How does a binder grip a surface whose nonpolar patches are small and lie among charged and polar groups? That is the problem on this bacterial DUF5619 domain-containing protein. The site spans a few strands bearing methionine, leucine and tyrosine, a serine-rich helical stretch, and a loop in which proline and alanines sit among aspartates.

The target sequence: MTLYHIHLVMARNKEFPEGNVHRGYDIHAPLDADGHLDKAAWEKSPSSSTVMRFWDGERSALGYLVHHPKGGWAFDYDPADADDDETGFRLSSHIFKQGEYISIRDHGEDELHTFVIDAVTQVN

The starting minibinder, 93 residues long: NEDEEVEKIIKKFKRFKKKGPMALLIFVLLGMPQLIKKLYGKKNPETKKIVDEIDEAILNADLKKQKELVLKLADKHKDKFPEIYDDIKKVLQ

The predicted pose of the binder on its target:
Amino acid sequence: MTLYHIHLVMARNKEFPEGNVHRGYDIHAPLDADGHLDKAAWEKSPSSSTVMRFWDGERSALGYLVHHPKGGWAFDYDPADADDDETGFRLSSHIFKQGEYISIRDHGEDELHTFVIDAVTQVN
Amino acid sequence: NEDEEVEKIIKKFKRFKKKGPMALLIFVLLGMPQLIKKLYGKKNPETKKIVDEIDEAILNADLKKQKELVLKLADKHKDKFPEIYDDIKKVLQ
């Protein structure tokens, strides 16, 4: 399985006109040659595909990658919640390449933040 | 209060156990350490350090180290979670 580390940093916004490299996400996910999520690789080891938030020096493991029967990919933000399968952000047909943007929002849609993919690196 | 938060963690553990071994493994590896950090991390620097090391093992995709550290965290707090400790060891094998 080819697992990639995808490093996201906060993109430029009103609060941070130059962006903020101290706020973002570290994602592990299997990608195919085109930069899309690789379902077959994911099925072999679902627990290897993770999301971790870093926010002004604090890190946490926030979730893991899931593929929903209704279609699409999401990170489940709360692996500690057995009964809430609606936590997470959608990764629909996004391509994970350096310089691309991804928006992340809590399930309640209270805040939407945009991040830039700063690096995509193979994790052996 | 601490006793209530401990019971919430045990209840969640039992819920994931009912869902199956993969669901339980995901909870133990990714969810439970964050709940324990939330409960004890501010007042127990060693607990915060262990969870931070778990986060680093996750970042490095080092599953073997991640499992070792999760077990270390569980062992440190086993007096608070005696009911589930053996199950934690079993799922991490």
């Amino acid at each position: 399985m080819t697992l990639y580390h995808i490093h996201l940093v906060m993109a430029r916004n009103k609060e941070f006109p130059e962006g903020n490299v101290h706020r973002g996400y570290d994602i592990h996910a299997p990608l195919d040659a085109d930069g899309h999520l690789d379902k077959a690789a994911w099925e072999k080891s679902p627990s290897s595909s993770t999301v971790m938030r870093f926010w002004d020096g604090e890190r946490s493991a926030l979730g893991y990658l899931v593929h929903h029967p209704k279609g699409g990919w999401a990170f489940d933000y709360d692996p500690a919640d057995a009964d809430d399968d609606e936590t997470g952000f959608r990764l629909s047909s996004h391509i994970f390449k350096q310089g691309e943007y991804i928006s992340i929002r809590d399930h309640g849609e209270d805040e939407l933040h945009t991040f830039v993919i700063d690096a995509v690196t193979q994790v052996n | 209060n601490e006793d209530e938060e401990v019971e919430k963690i045990i209840k969640k553990f039992k819920r994931f156990k009912k869902k199956g071994p993969m669901a339980l493994l995901i909870f133990v590896l990714l969810g439970m350490p964050q709940l324990i950090k939330k409960l004890y991390g501010k007042k127990n620097p060693e607990t915060k350090k262990i969870v931070d090391e778990i986060d680093e093992a996750i970042l490095n995709a080092d599953l073997k180290k991640q499992k070792e550290l999760v077990l270390k965290l569980a062992d440190k707090h086993k007096d608070k979670f005696p009911e589930i400790y053996d199950d934690i060891k079993k799922v991490l094998q």

All structures and binding outcomes here are computed, and none has been tested by experiment. In the starting model, binder helix 1 lies along the target's acidic loop around A80, helix 3 rests on the strands, and helix 2 reaches both. Each mutant carries one mutation in the binder and is compared with the running best, initially the starting design.

Binder Q34, in helix 2, only grazes target S60 and A61. Is predicted binding to the target enhanced by the Q34L mutant? No, it is greatly diminished. The mutant has no reliable docked position. Such light contacts do not explain so large a loss, though the position may need a polar side chain.

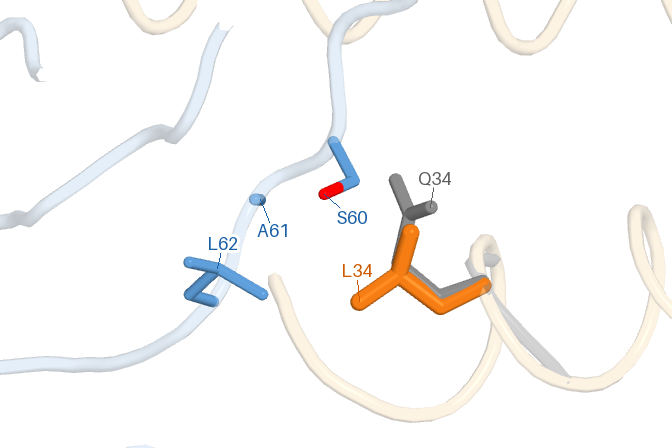
Q34L overlaid on the earlier pose near target S60, A61 and L62, with the old side chain gray, the new one orange and target residues blue. Throughout, dashed lines are the polar contacts of just the one model drawn; the text counts only contacts that most of the models share.

Binder I58, in helix 3, rests against target T50 and M52 and makes a backbone hydrogen bond to H28. Is I58K positive, negative or null for predicted affinity? Strongly negative, most likely. The model cannot place the binder with confidence, probably because burying a lysine on this patch strips water from a charge without supplying a partner.

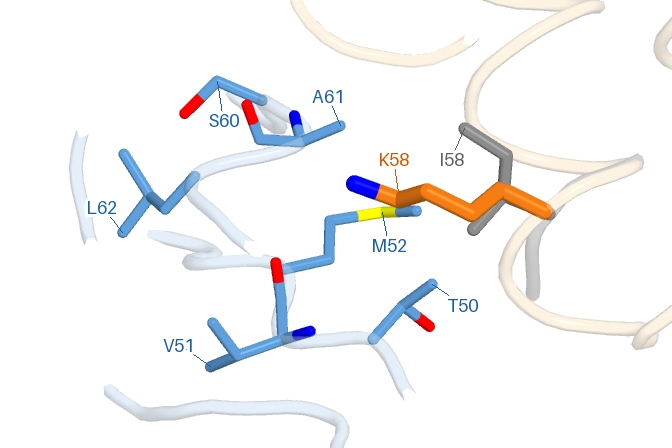
I58K overlaid on the earlier pose near target T50, M52 and L62.

Binder L35, in helix 2, touches target A80. Does L35Y make the binder bind better in the model? No, it is predicted to bind worse. No dependable pose emerges. Tyrosine's rigid ring may be too bulky for the space beside the loop.

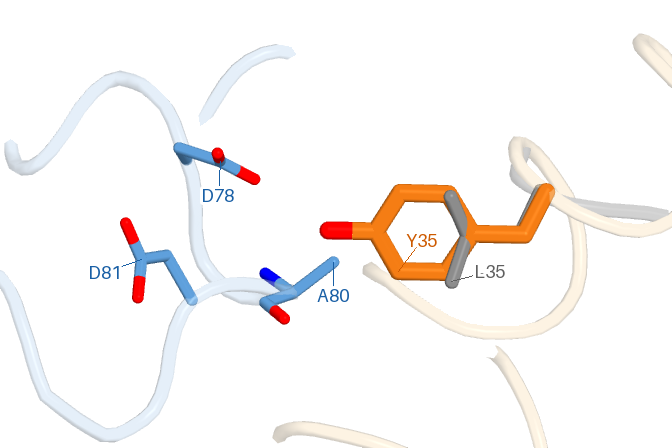
L35Y overlaid on the earlier pose near target D78, A80 and D81.

Binder K12, in helix 1, hydrogen-bonds to the backbone of target A80. How does K12R alter the interaction between binder and target? The predicted interaction is diminished, and the binder's placement becomes uncertain. Arginine keeps the positive charge, so its longer reach or broader tip is the likely difficulty.

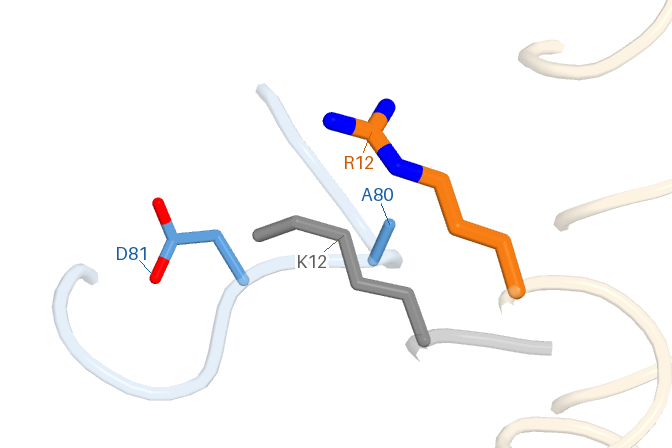
K12R beside target A80 and D81.

Binder D55, in helix 3, lies against target M52. Is modelled binding enhanced by the D55E mutant? Yes, it is enhanced, and D55E joins the running best. E55 lies against target L62, and the whole binder shifts. Binder M22, I26 and L29 gain contacts with target W42, P79 and Y64, respectively, while a few others lapse, including binder L30 with target T50. The extra methylene may allow a better seating, so the benefit need not be local.

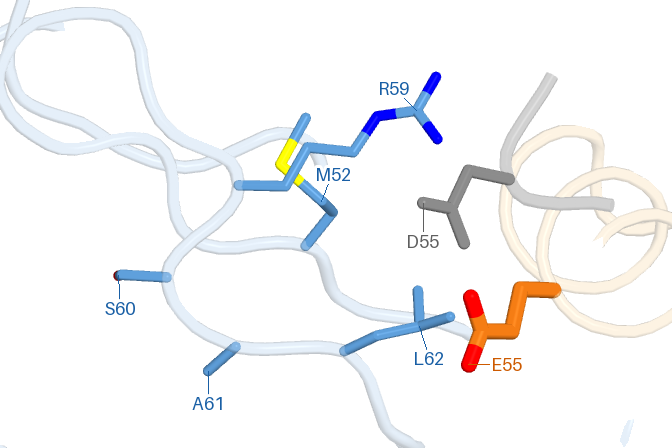
D55E beside target M52, R59 and L62.

In this pose, binder Q66 in helix 4 hydrogen-bonds to target Y64. Would you rate Q66I positive, negative or null for predicted affinity? Null, most likely, so Q66 stays. Isoleucine makes no lasting contact, and the binder moves again. Its K12 leaves target A80 for a salt bridge with D78 and hydrogen bonds to the D78 and D81 backbones, which may offset the losses.

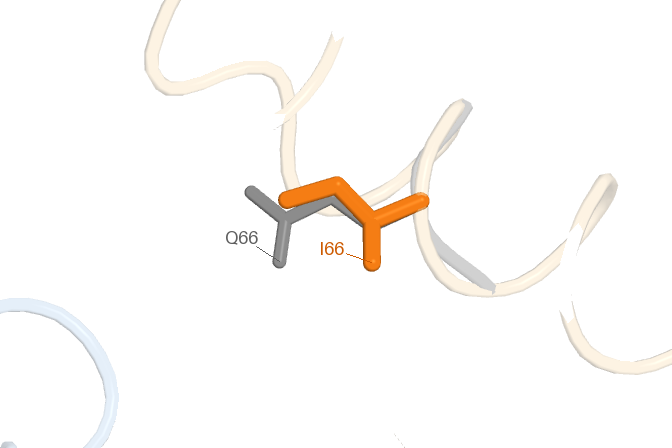
Q66I with the old binder overlaid on the new pose and no target residue close enough to draw.

Binder K12 both touches target A80 and bonds to its backbone in the running best. Does K12F improve computed binding? No, the mutant is expected to bind worse. F12 still touches A80, but its ring cannot donate the hydrogen bond. Binder R15 also loses its salt bridge to target D83, and both R15 and F16 lose contact with target A82. Lysine may help hold helix 1 in register with the loop.

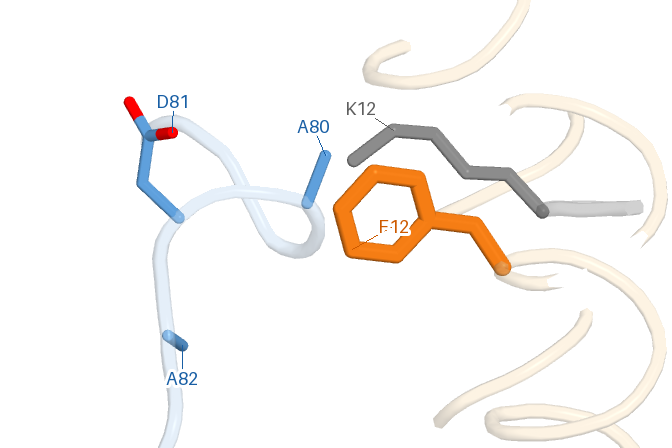
K12F beside target A80, D81 and A82.

Binder L59, in helix 3, nestles among target M52, R59 and L62. What does L59E do to the interaction? The predicted interaction is sharply diminished, with no trustworthy pose. Glutamate might seem a natural partner for the target's arginine, but nonpolar contact with the methionine and leucine probably matters more.

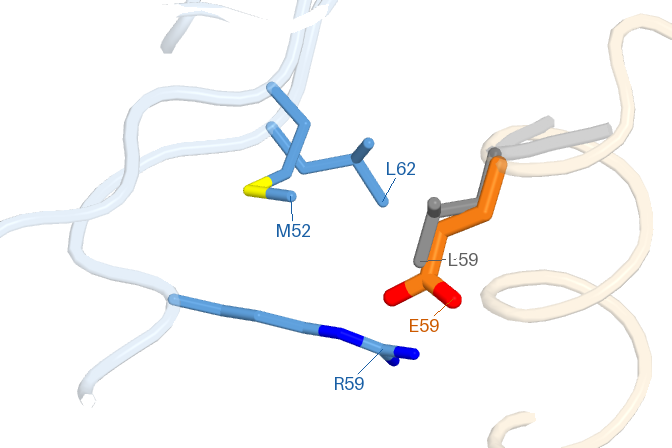
L59E overlaid on the earlier pose near target M52, R59 and L62.

Binder Q34 has no persistent contact with the target in the running best. Is predicted binding enhanced by the Q34R mutant? Yes, it is enhanced, and Q34R is carried forward. R34 hydrogen-bonds to the backbones of target L62 and Y77. Arginine's length and multiple donors appear to let it bridge strand and loop, which leucine could not do. That seems to outweigh the packing lost between binder K12 and target A80, and between binder L59 and target R59.

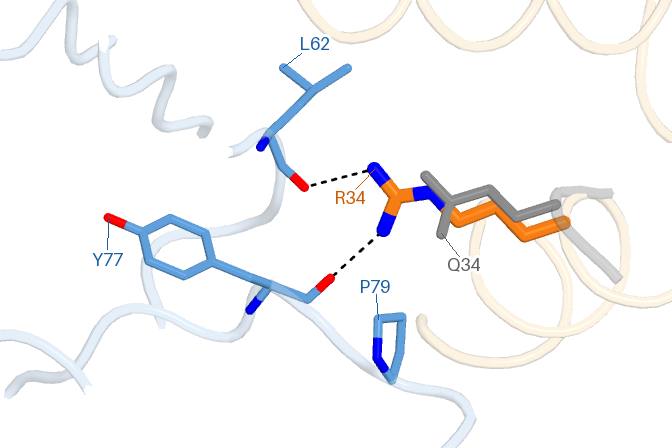
Q34R beside target L62, Y77 and P79.

Binder I26, in helix 2, sits against target Y64 and P79. Is I26L positive, negative or null for computed affinity? Positive, most likely, and the mutation is kept. L26 retains target Y64 and touches S47 in place of P79. Leucine branches farther from the backbone, which may fit this spot better and generally suits a helix.

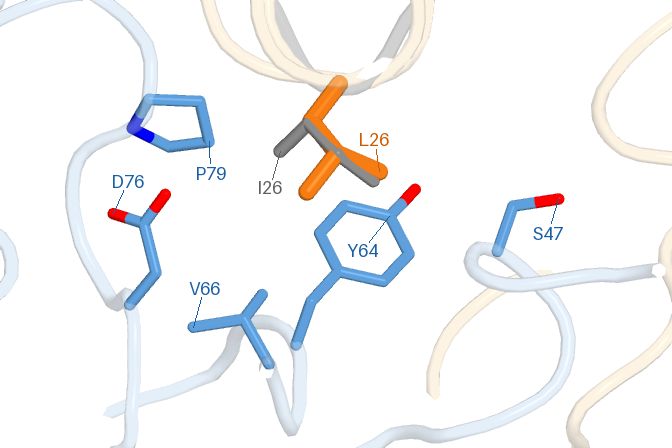
I26L beside target S47, Y64 and P79.

Binder G31, in helix 2, just brushes target P79 and A80. Does G31K make the modelled binding stronger? No, the mutant is predicted to bind far worse. K31 reaches target D78, but the binder is displaced. Its K12 and K19 find new contacts while losing their hydrogen bonds to the backbones of target A80 and A82, respectively. Glycine's lack of a side chain probably lets the helix lie close to the loop.

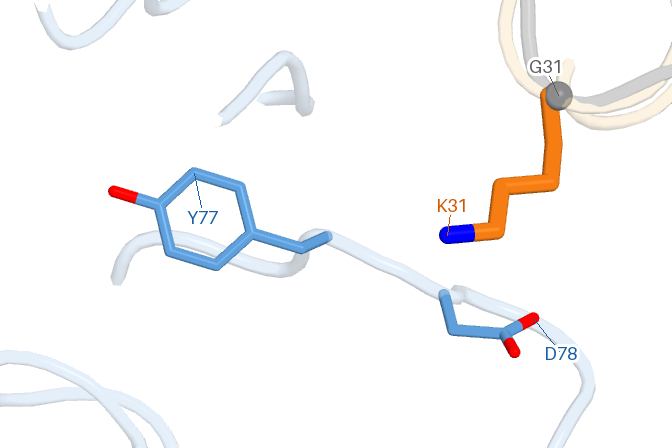
G31K near target Y77 and D78, with the old binder overlaid on the new pose.

Binder I58 now contacts target T50, L62 and Y64. How does I58V change the interaction? It leaves the predicted interaction essentially unaltered, and I58 stays. V58 touches the same residues and makes a backbone hydrogen bond to target T50. Together with I58K, this suggests that nonpolar character matters more here than one methylene.

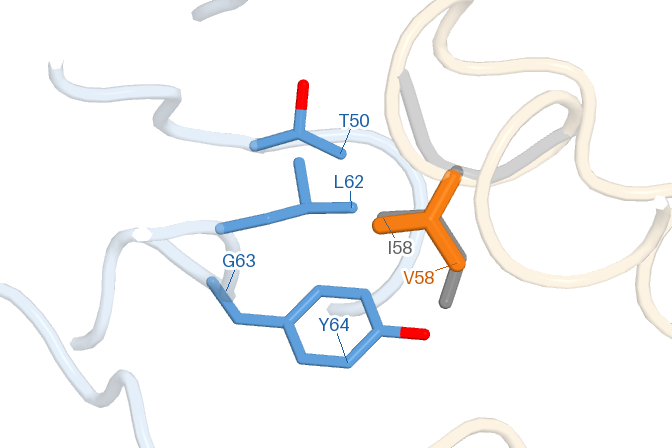
I58V beside target T50, L62 and Y64.

Binder F16, in helix 1, covers target P79, A80, D81 and A82. Is computed binding enhanced by the F16Y mutant? No, it is diminished. Y16 hydrogen-bonds to the backbones of target P79 and D81, and binder L26 gains contact with P79, but the ring now covers only P79 and A80. The new bonds may not repay the lost packing and the cost of removing water from the hydroxyl.

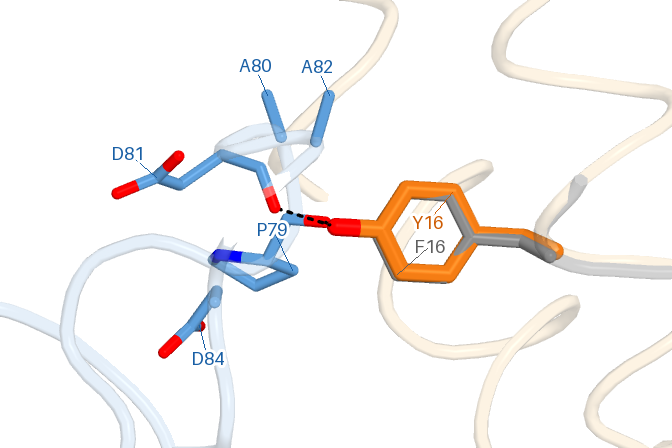
F16Y beside target P79, A80, D81 and A82.

Binder L30, in helix 2, meets target Y64 and P79. How would you rate L30F for predicted affinity: positive, negative or null? Negative, most likely, and by a wide margin. The model finds no convincing way to dock the mutant. A flat, larger ring probably does not fit where strand and loop come together.

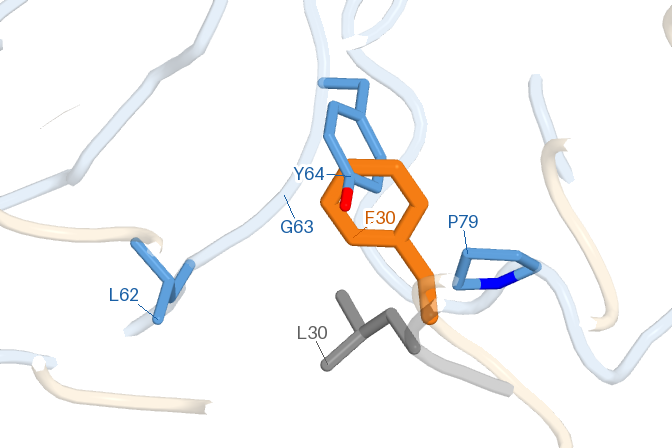
L30F overlaid on the earlier pose near target L62, Y64 and P79.

Binder R34 bonds to the backbones of target L62 and Y77. Does R34K make the binder bind better in the model? No, predicted binding goes down. K34 merely skims target Y77 and D78, and both bonds are gone. Since the charge is unchanged, arginine's reach and spread of donors are the likely source of its advantage.

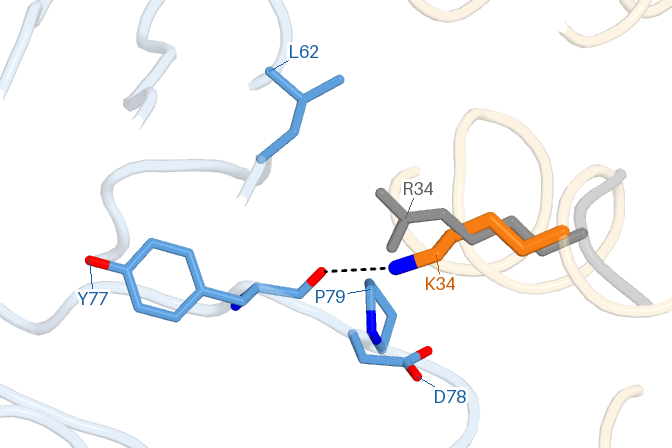
R34K beside target L62, Y77 and D78.

Binder L30 still lies against target Y64 and P79. How does L30P alter the interaction? The modelled interaction is severely diminished, and no credible complex results. Proline removes much of the contact surface and lacks the backbone NH that a helix needs, so it may also distort helix 2.

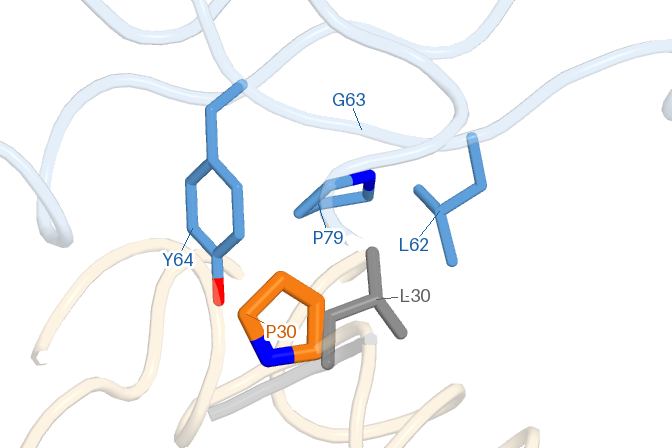
L30P overlaid on the earlier pose near target L62, Y64 and P79.

Binder L63, in helix 4, has only glancing contact with target S45, S47 and S48. Is predicted binding enhanced by the L63T mutant? Yes, it is enhanced, and L63T enters the running best. T63 settles against target S47 and S48. Binder Q66 gains a hydrogen bond to the S47 backbone and binder L25 reaches target P46, although binder L26 loses S47. A smaller, polar side chain plausibly lets the binder approach these serines more closely.

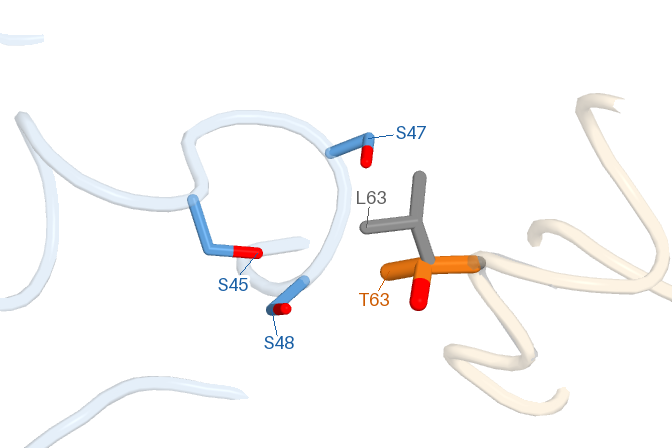
L63T beside target S45, S47 and S48.

Binder E56, in helix 3, forms a salt bridge with target R59. Is E56R positive, negative or null for expected affinity? Null, most likely, so E56 stays. R56 makes no stable contact with the target, but binder E55 takes over the salt bridge, which probably cushions the charge reversal.

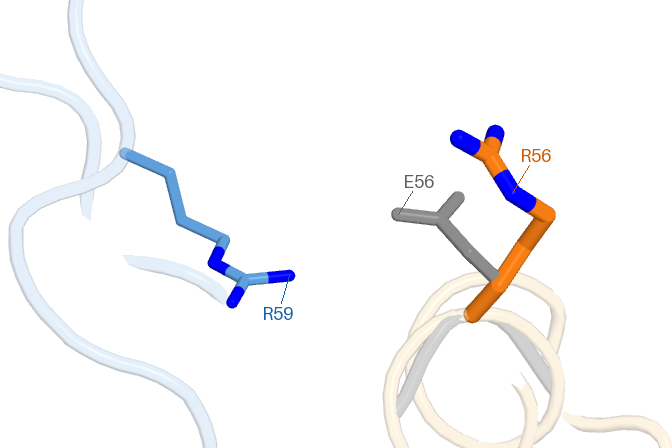
E56R beside target R59.

The best design overall is I26L+Q34R+D55E+L63T. It has a confidently modelled interface and is predicted to bind far better than the start.

Its sequence: NEDEEVEKIIKKFKRFKKKGPMALLLFVLLGMPRLIKKLYGKKNPETKKIVDEIEEAILNADTKKQKELVLKLADKHKDKFPEIYDDIKKVLQ

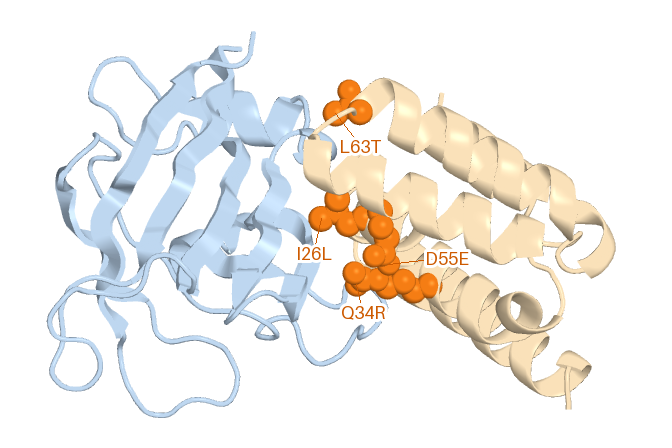
The final complex, with the target pale blue, the binder pale orange and side chains that differ from the start as orange spheres.

The predictions favor a binder with an aliphatic center: L26 and L30 on target Y64, with L30 also reaching P79, and I58 and L59 on the strand patch around target T50, M52 and L62. Valine serves about as well at binder position 58. Around this center, they favor arginine at 34 to bond to the target backbone at L62 and Y77, glutamate over aspartate at 55, and threonine over leucine at 63, beside the target's serines. Along the acidic loop, they prefer binder K12 for its backbone hydrogen bond, F16 and L35 for packing, and G31, apparently for clearance. Binder positions 56 and 66 each tolerate the one mutation tried.

The predictions argue against charge at binder positions 58 and 59, phenylalanine or proline at 30, tyrosine at 16 or 35, lysine at 31, and nonpolar replacements at 12 or 34. They also discourage treating lysine and arginine as interchangeable: against this target, position 12 favors lysine and position 34 favors arginine.